# Fitting a minibinder to the bleomycin resistance protein

The starting design is a 94-residue minibinder that meets the bleomycin resistance protein mainly through its second helix and third strand.

Target: MIHAAEDPALVPELLVTDTAKSIEFWCGLCGFRINYQRAHEGFAYISRGTAHVMLDQRGVGRDWITAPLERPFGRGINLQVTVPNLEPIIVSLREAGYPLFMAPETKWYRVSDVEEAGVQQFLVADPDGYLVRFQAPIDRRPFTGDVHAT

Starting design: GIEVINAEYDEEKVRKALKEAVKILKEGKIPLIIVRAPRAERHKFFSEYYYMIFRYLLEHGYESENIQINRNEDGSRTYRIRFKNGKKLIIKVV

In silico complex, binder last:
């Protein structure tokens, strides 16, 4: 069994102010699970499908910080997480009174000379400001450029 | 077997339930703690009790390995905790 299927080559590690609050957002509201944790160190490795994230409490262990952290954390990055559908996450966030950063939208983009793929997506910031873009595929449609008359 | 422990949504009551759960774990059984919470508080359980729960369990020899978290259709939440020694604890917040 190759470890690459269980341990992706790229796993973002987020420094967070309170790992328990981050776990509530990522796992309790957004459907991630904890693959393993070291709770006494404020560390959790979480996943949802093939999306893997590490949560590491600031000030407990090593702080590999390139500059002083100010809210919102993670400026300039958004983490795209593909899910089968958005509704369970949206319902969970709404029930908790948790605001979205950007309301759901539909985008179409070309994937070939003859086809476009549609996605639905929304943005939500975690408790420290790390921006998550949840995206779900919806459909494909013909690209109506020079090859499609009807 | 599975042994059920009932608890109210209260720090002292949850701590008492953990003490009972450790006894059940030492007997080689699977404790199921049922925490009865106000509807508005169910989603906050883990963030409010996370450190207390895992510190207590670690202090008694039960280091957590992974946790599966399920939000059920009725709004209850199930936390399935597996320890490094292969033992299990289930917490359900209803």
């Amino acid at each position: 069994m190759i470890h690459a299927a269980e341990d992706p080559a790229l796993v973002p590690e987020l420094l967070v102010t309170d790992t328990a609050k981050s776990i509530e957002f990522w796992c309790g509201l957004c459907g991630f699970r904890i693959n393993y944790q070291r709770a006494h160190e404020g560390f959790a490795y979480i996943s949802r499908g093939t999306a893997h994230v590490m949560l590491d409490q600031r000030g407990v262990g090593r702080d590999w910080i390139t500059a002083p952290l100010e809210r919102p954390f993670g400026r300039g990055i958004n983490l795209q997480v593909t899910v089968p559908n958005l509704e369970p996450i949206i319902v969970s966030l709404r029930e908790a009174g948790y605001p979205l950063f950007m309301a759901p939208e539909t985008k179409w983009y070309r994937v070939s000379d003859v086809e476009e793929a549609g996605v639905q997506q929304f943005l939500v910031a975690d408790p420290d400001g790390y921006l998550v873009r949840f995206q779900a595929p919806i459909d494909r449609r013909p690209f109506t450029g020079d090859v499609h008359a009807t | 077997g599975i042994e059920v422990i009932n608890a109210e949504y209260d720090e002292e009551k949850v701590r008492k339930a953990l003490k009972e759960a450790v006894k059940i774990l030492k007997e080689g059984k699977i404790p199921l703690i049922i925490v009865r919470a106000p509807r508005a508080e169910r989603h906050k359980f883990f963030s409010e009790y996370y450190y207390m729960i895992f510190r207590y369990l670690l202090e008694h020899g039960y280091e957590s390995e992974n946790i599966q978290i399920n939000r059920n259709e009725d709004g209850s939440r199930t936390y399935r905790i597996r320890f490094k020694n292969g033992k299990k604890l289930i917490i359900k917040v209803v």

The binder's helix lies across the target's Ala20, Ile23, Ala39 and His40, while its strand makes backbone hydrogen bonds with the target stretch from Ile34 to Gln37. Two binder arginines form salt bridges with the target's Glu24 and Glu95.

Every structure and outcome here is a computer prediction, with nothing measured in a lab. Each trial alters the working design, meaning the best one so far.

## The helix and its neighboring strand

What does changing the binder's phenylalanine 54 to lysine do? Phe54 rests on the target's Ala39.

Result: Predicted binding is far weaker, and no reliable bound arrangement emerges. A flexible, charged chain is probably a poor cover for alanine's methyl group.

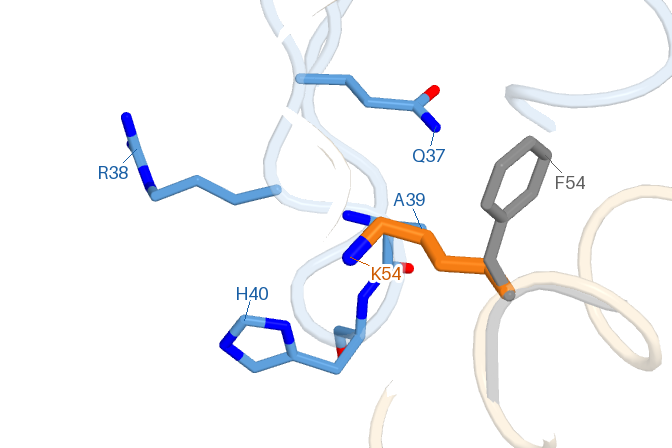
Phenylalanine 54 to lysine, overlaid on the starting pose near the target's Ala39 and His40, with the old side chain gray, the new one orange and target residues blue. In every panel, a dashed line is a polar contact in that particular model; the text follows the consensus of the predictions, so the two can differ.

How about isoleucine 67 to methionine, in the binder's strand? Ile67 touches the target's Ile34 and pairs with its backbone.

Result: The substitution is predicted to improve binding and joins the working design. Met67 keeps both interactions while contacts shift elsewhere: the binder's Ser47 moves from the target's Glu24 to Lys21, and its Ile69 reaches Gly28. Methionine's flexibility may let the surfaces settle differently, though some contacts are also lost.

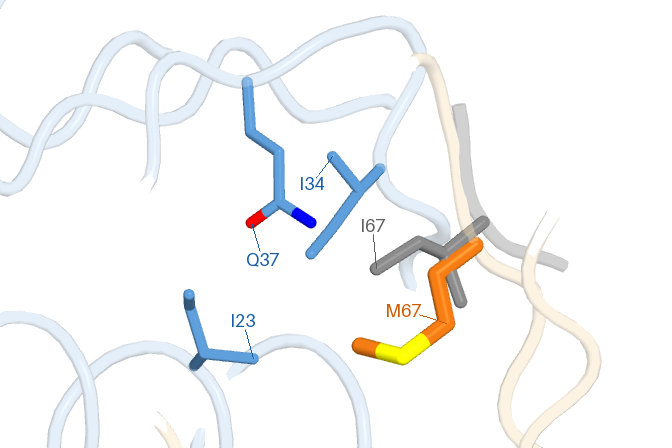
Isoleucine 67 to methionine beside the target's Ile23, Ile34 and Gln37.

What if the helix takes tyrosine 50 to histidine and leucine 58 to lysine together? Tyr50 lies against the target's Ala20, Ile23, Gln37 and Ala39 and hydrogen-bonds to Gln37. Leu58 touches its His40.

Result: The pair is expected to hurt badly, leaving the binder without a convincing placement. Both substitutions reduce nonpolar surface, so either could be responsible.

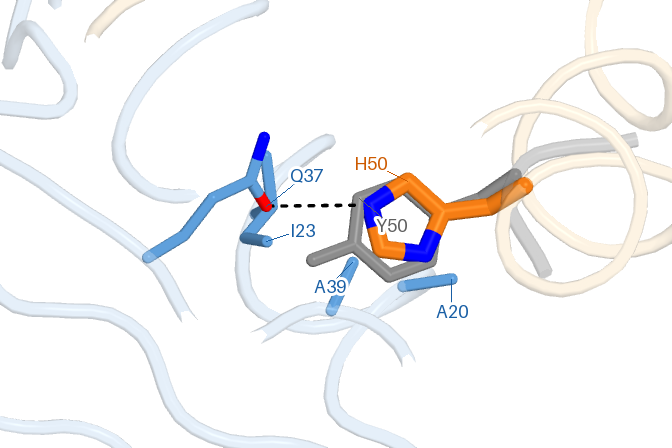
Tyrosine 50 to histidine among the target's Ala20, Ile23, Gln37 and Ala39.

Does isoleucine 69 to leucine make a difference? This strand residue sits against the target's Cys27 and Gly28.

Result: Predicted binding falls sharply, with no dependable model of the complex. The two side chains are the same size, so shape may matter: isoleucine branches next to the backbone, which tends to suit strands.

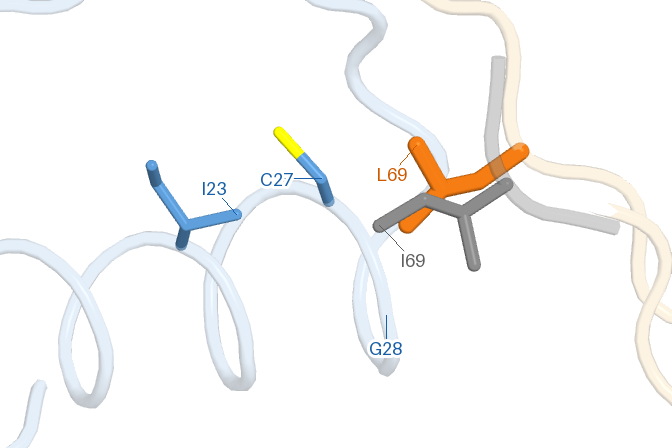
Isoleucine 69 to leucine near the target's Ile23, Cys27 and Gly28.

What happens with phenylalanine 54 to tyrosine plus asparagine 66 to serine? The binder's Phe54 contacts the target's Ala39, and its Asn66 contacts Asn35.

Result: Together they are predicted to impair binding severely, and the binder's position becomes uncertain. This trial alone cannot separate the added hydroxyl at 54 from the shorter side chain at 66.

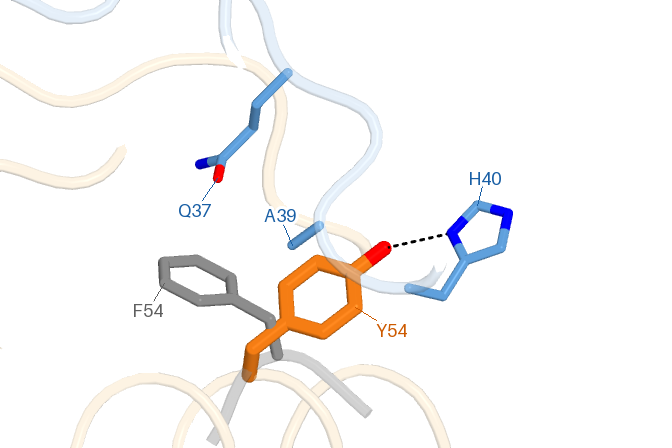
Phenylalanine 54 to tyrosine beside the target's Gln37, Ala39 and His40.

## Along the strand and the loop before it

How does serine 64 to threonine fare? From the binder's loop, Ser64 touches and hydrogen-bonds to the target's Gln37.

Result: Predicted binding is much weaker, and no trustworthy pose is found. Threonine still offers a hydroxyl, but its extra methyl may crowd the site or distort the loop.

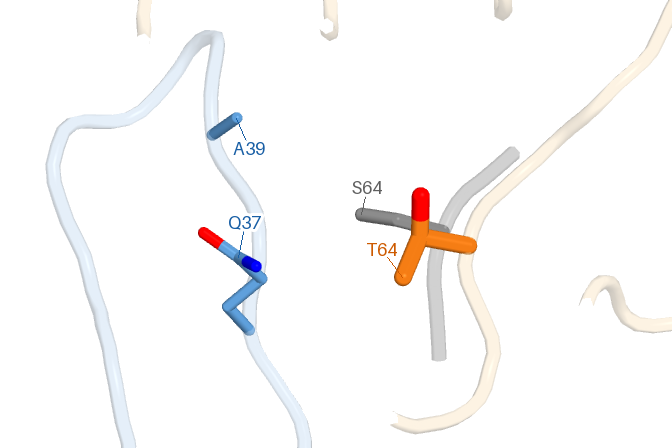
Serine 64 to threonine near the target's Gln37 and Ala39.

What about isoleucine 69 to phenylalanine? The original side chain meets the target's helix at Cys27 and Gly28.

Result: This substitution is expected to hurt, although Phe69 touches the same two residues. Like leucine, it lacks isoleucine's branch near the backbone, suggesting that hydrophobicity alone is insufficient here.

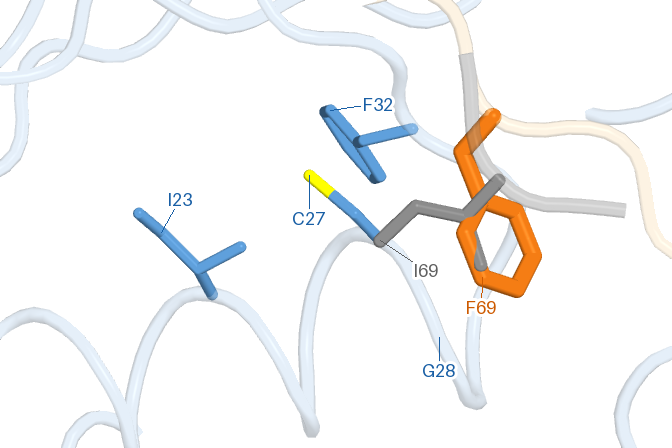
Isoleucine 69 to phenylalanine with the target's Ile23, Cys27, Gly28 and Phe32.

What does asparagine 66 to serine do alone? The binder's Asn66 lies against the target's Asn35.

Result: Predicted binding is stronger, so Ser66 is carried forward. It still touches Asn35, and the binder's Arg77 now rests on the target's Gly28. A smaller polar side chain may let the strands fit more comfortably. This also points to Tyr54 as the likely problem in the earlier pair.

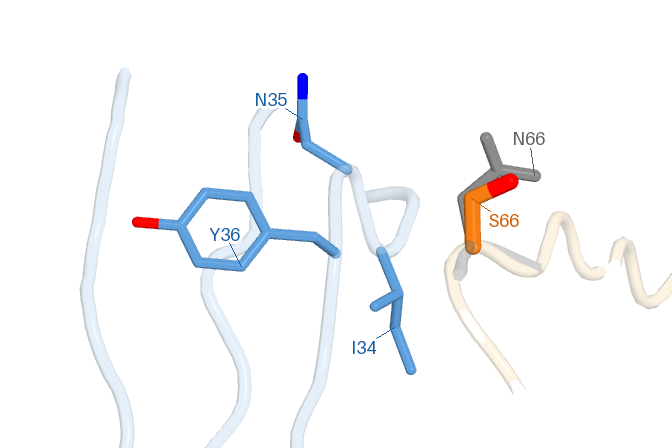
Asparagine 66 to serine opposite the target's Ile34, Asn35 and Tyr36.

## Polar contacts and the packing beside them

What follows from tyrosine 51 to glutamate with leucine 58 to phenylalanine? The binder's Tyr51 hydrogen-bonds to the target's Asp18 and Gln57 and to the backbone of Thr19 and Ala20, while leaning on Ala20. Leu58 meets the target's His40.

Result: The combination is predicted to impair binding. Phe58 still reaches His40, but Glu51 makes no lasting contact. Losing the tyrosine's network and placing a negative charge near Asp18 are plausible causes, though Phe58 may contribute.

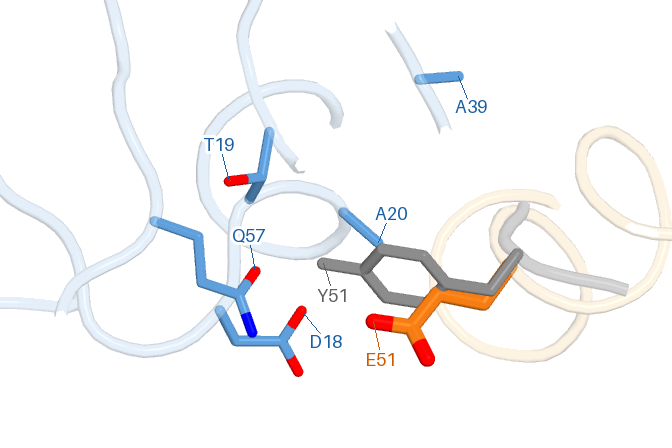
Tyrosine 51 to glutamate near the target's Asp18, Thr19, Ala20 and Gln57.

How does the strand respond to methionine 67 to glutamate? Met67 lies on the target's Ile34 and shares backbone hydrogen bonds with it.

Result: Predicted binding drops steeply, with no credible docked structure. Isoleucine and methionine both offer Ile34 a nonpolar partner, whereas a carboxylate would probably be costly to bury there.

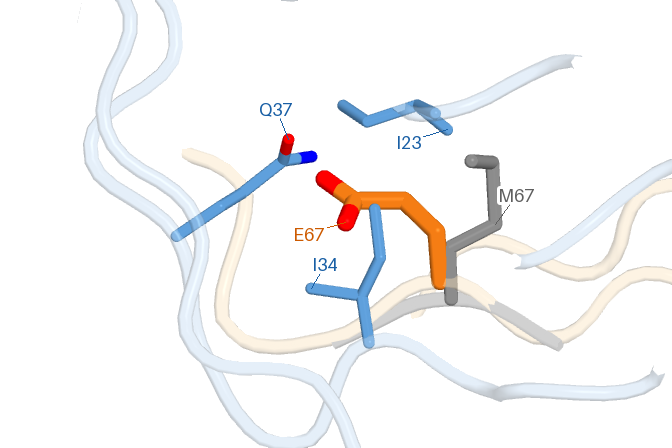
Methionine 67 to glutamate, overlaid on the working design's pose by the target's Ile23, Ile34 and Gln37.

What about tyrosine 51 to serine alongside glutamate 63 to glutamine? Tyr51 links the target's Asp18, Thr19, Ala20 and Gln57, while the binder's loop residue Glu63 only grazes His40.

Result: These substitutions are expected to hurt. Gln63 remains at the fringe, and Ser51 loses steady contact, probably because its hydroxyl cannot reach far enough. Both replacements of Tyr51 erase its network, although neither is tested alone.

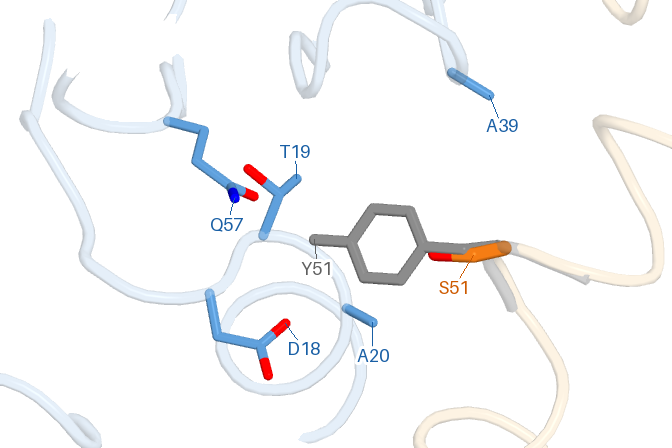
Tyrosine 51 to serine near the target's Asp18, Thr19, Ala20 and Gln57.

## Around the target's Glu24 and the strand pairing

What is the effect of arginine 77 to glutamine, on the binder's fourth strand? Arg77 forms a salt bridge with the target's Glu24 and touches Gly28.

Result: Predicted binding is weaker. Gln77 has no stable contact, and a new hydrogen bond from the binder's Ser47 to Glu24 apparently fails to compensate. Arginine's charge and reach probably both matter.

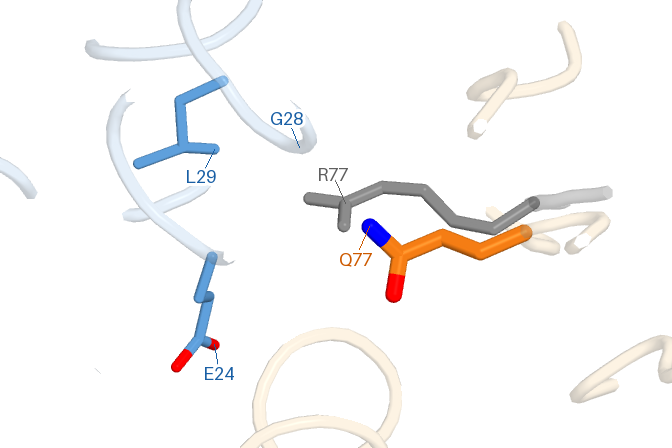
Arginine 77 to glutamine by the target's Glu24, Gly28 and Leu29.

How does phenylalanine 46 to histidine work out? In the binder's helix, Phe46 rests on the target's Ile23.

Result: Predicted binding is essentially unchanged, and Phe46 stays. His46 touches the target's Ala20, Ile23 and Glu24 and hydrogen-bonds to Ala20's backbone. Those additions may merely offset the cost of burying a more polar ring.

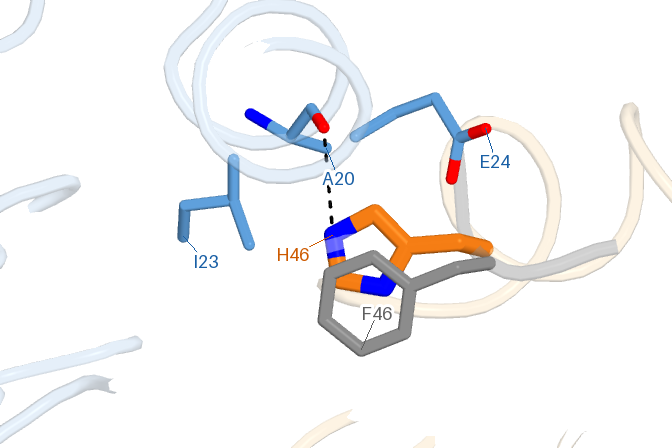
Phenylalanine 46 to histidine against the target's Ala20, Ile23 and Glu24.

What if glutamate 65 to valine is combined with arginine 77 to lysine? The binder's Glu65 pairs with the backbone of the target's Gln37, while Arg77 engages Glu24 and Gly28.

Result: The pair is predicted to impair binding greatly. Yet Val65 preserves the backbone pairing, and Lys77 keeps the salt bridge and hydrogen-bonds to Gly28's backbone. The contacts do not explain the drop, and neither substitution can be singled out.

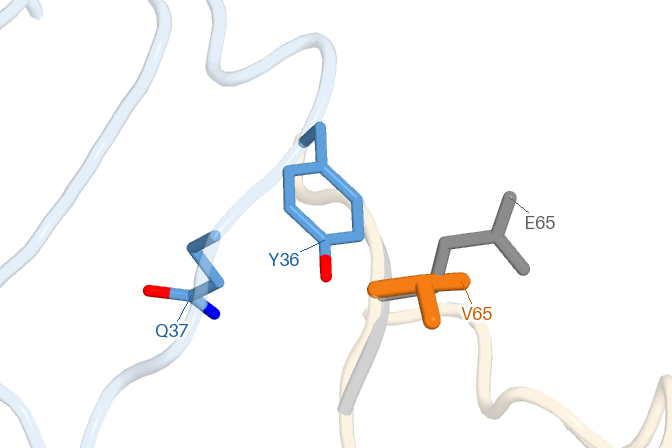
Glutamate 65 to valine opposite the target's Tyr36 and Gln37.

What comes of glutamate 8 to serine together with returning methionine 67 to isoleucine? Glu8, on the binder's first strand, has no regular target partner. Met67 pairs with and touches the target's Ile34.

Result: Predicted binding stays about level, and the working design is unchanged. Ser8 makes no steady contact either. Ile67 holds on to Ile34, though the binder's Ile69 loses the target's Gly28. Methionine's earlier advantage may therefore depend on the surrounding sequence.

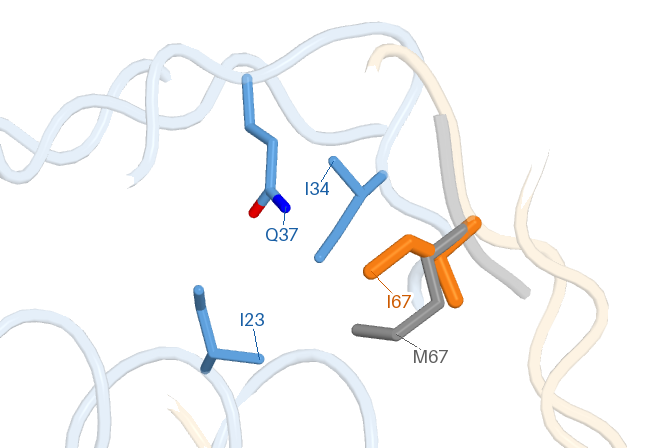
Methionine 67 to isoleucine beside the target's Ile23, Ile34 and Gln37.

What do histidine 43 to tyrosine and lysine 84 to tyrosine do together? His43, in the binder's helix, touches the target's Ala96, while Lys84, in a loop, has no consistent contact.

Result: The pair is expected to help and enters the working design. Tyr43 only brushes the target's Glu24, Tyr84 hydrogen-bonds to the backbone of Gln37, and the binder's Glu65 now rests on Tyr36. The new bond may steady the strand pairing, but neither tyrosine can be credited alone.

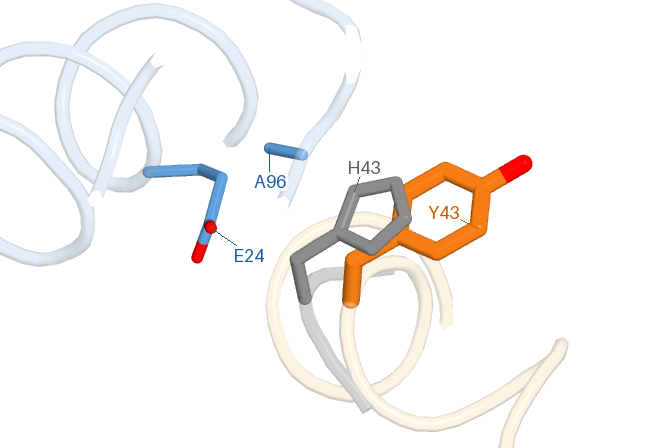
Histidine 43 to tyrosine with the target's Glu24 and Ala96.

## What the target wants

The best design carries Tyr43, Ser66, Met67 and Tyr84. Its interface is modelled with confidence, and its predicted binding is far stronger than the starting design's.

Final design: GIEVINAEYDEEKVRKALKEAVKILKEGKIPLIIVRAPRAERYKFFSEYYYMIFRYLLEHGYESESMQINRNEDGSRTYRIRFYNGKKLIIKVV

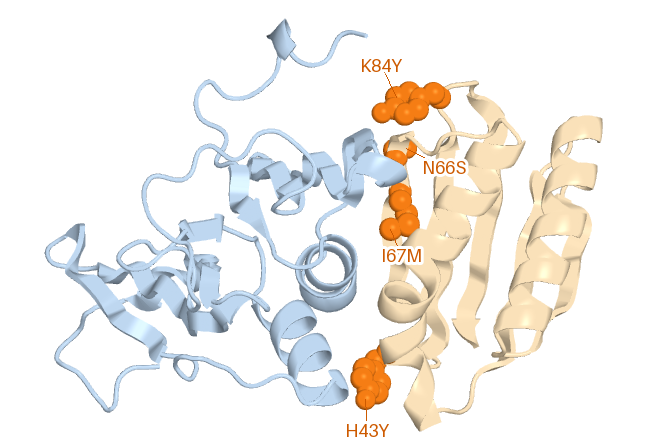
The final complex, with the target pale blue, the binder pale orange and the side chains that differ from the start as orange spheres.

On the binder's helix, the predictions favor phenylalanine at 54 over the target's Ala39, and either phenylalanine or histidine at 46. They also support keeping Tyr50, Tyr51 and Leu58, though that evidence comes from paired substitutions. The two tyrosines combine packing with hydrogen bonds to the target's Gln37, Asp18 and Gln57.

Along the strand pairing, they favor small serines at binder positions 64 and 66, nonpolar methionine or isoleucine at 67 against the target's Ile34, and isoleucine at 69 against Cys27 and Gly28. At the edges, they favor Arg77 facing the target's Glu24, and Tyr43 and Tyr84 as a pair.

They argue against lysine at 54, glutamate at 67, glutamine at 77, and combining Val65 with Lys77. Even conservative substitutions deserve caution, since threonine at 64 and leucine at 69 each carry a large predicted cost.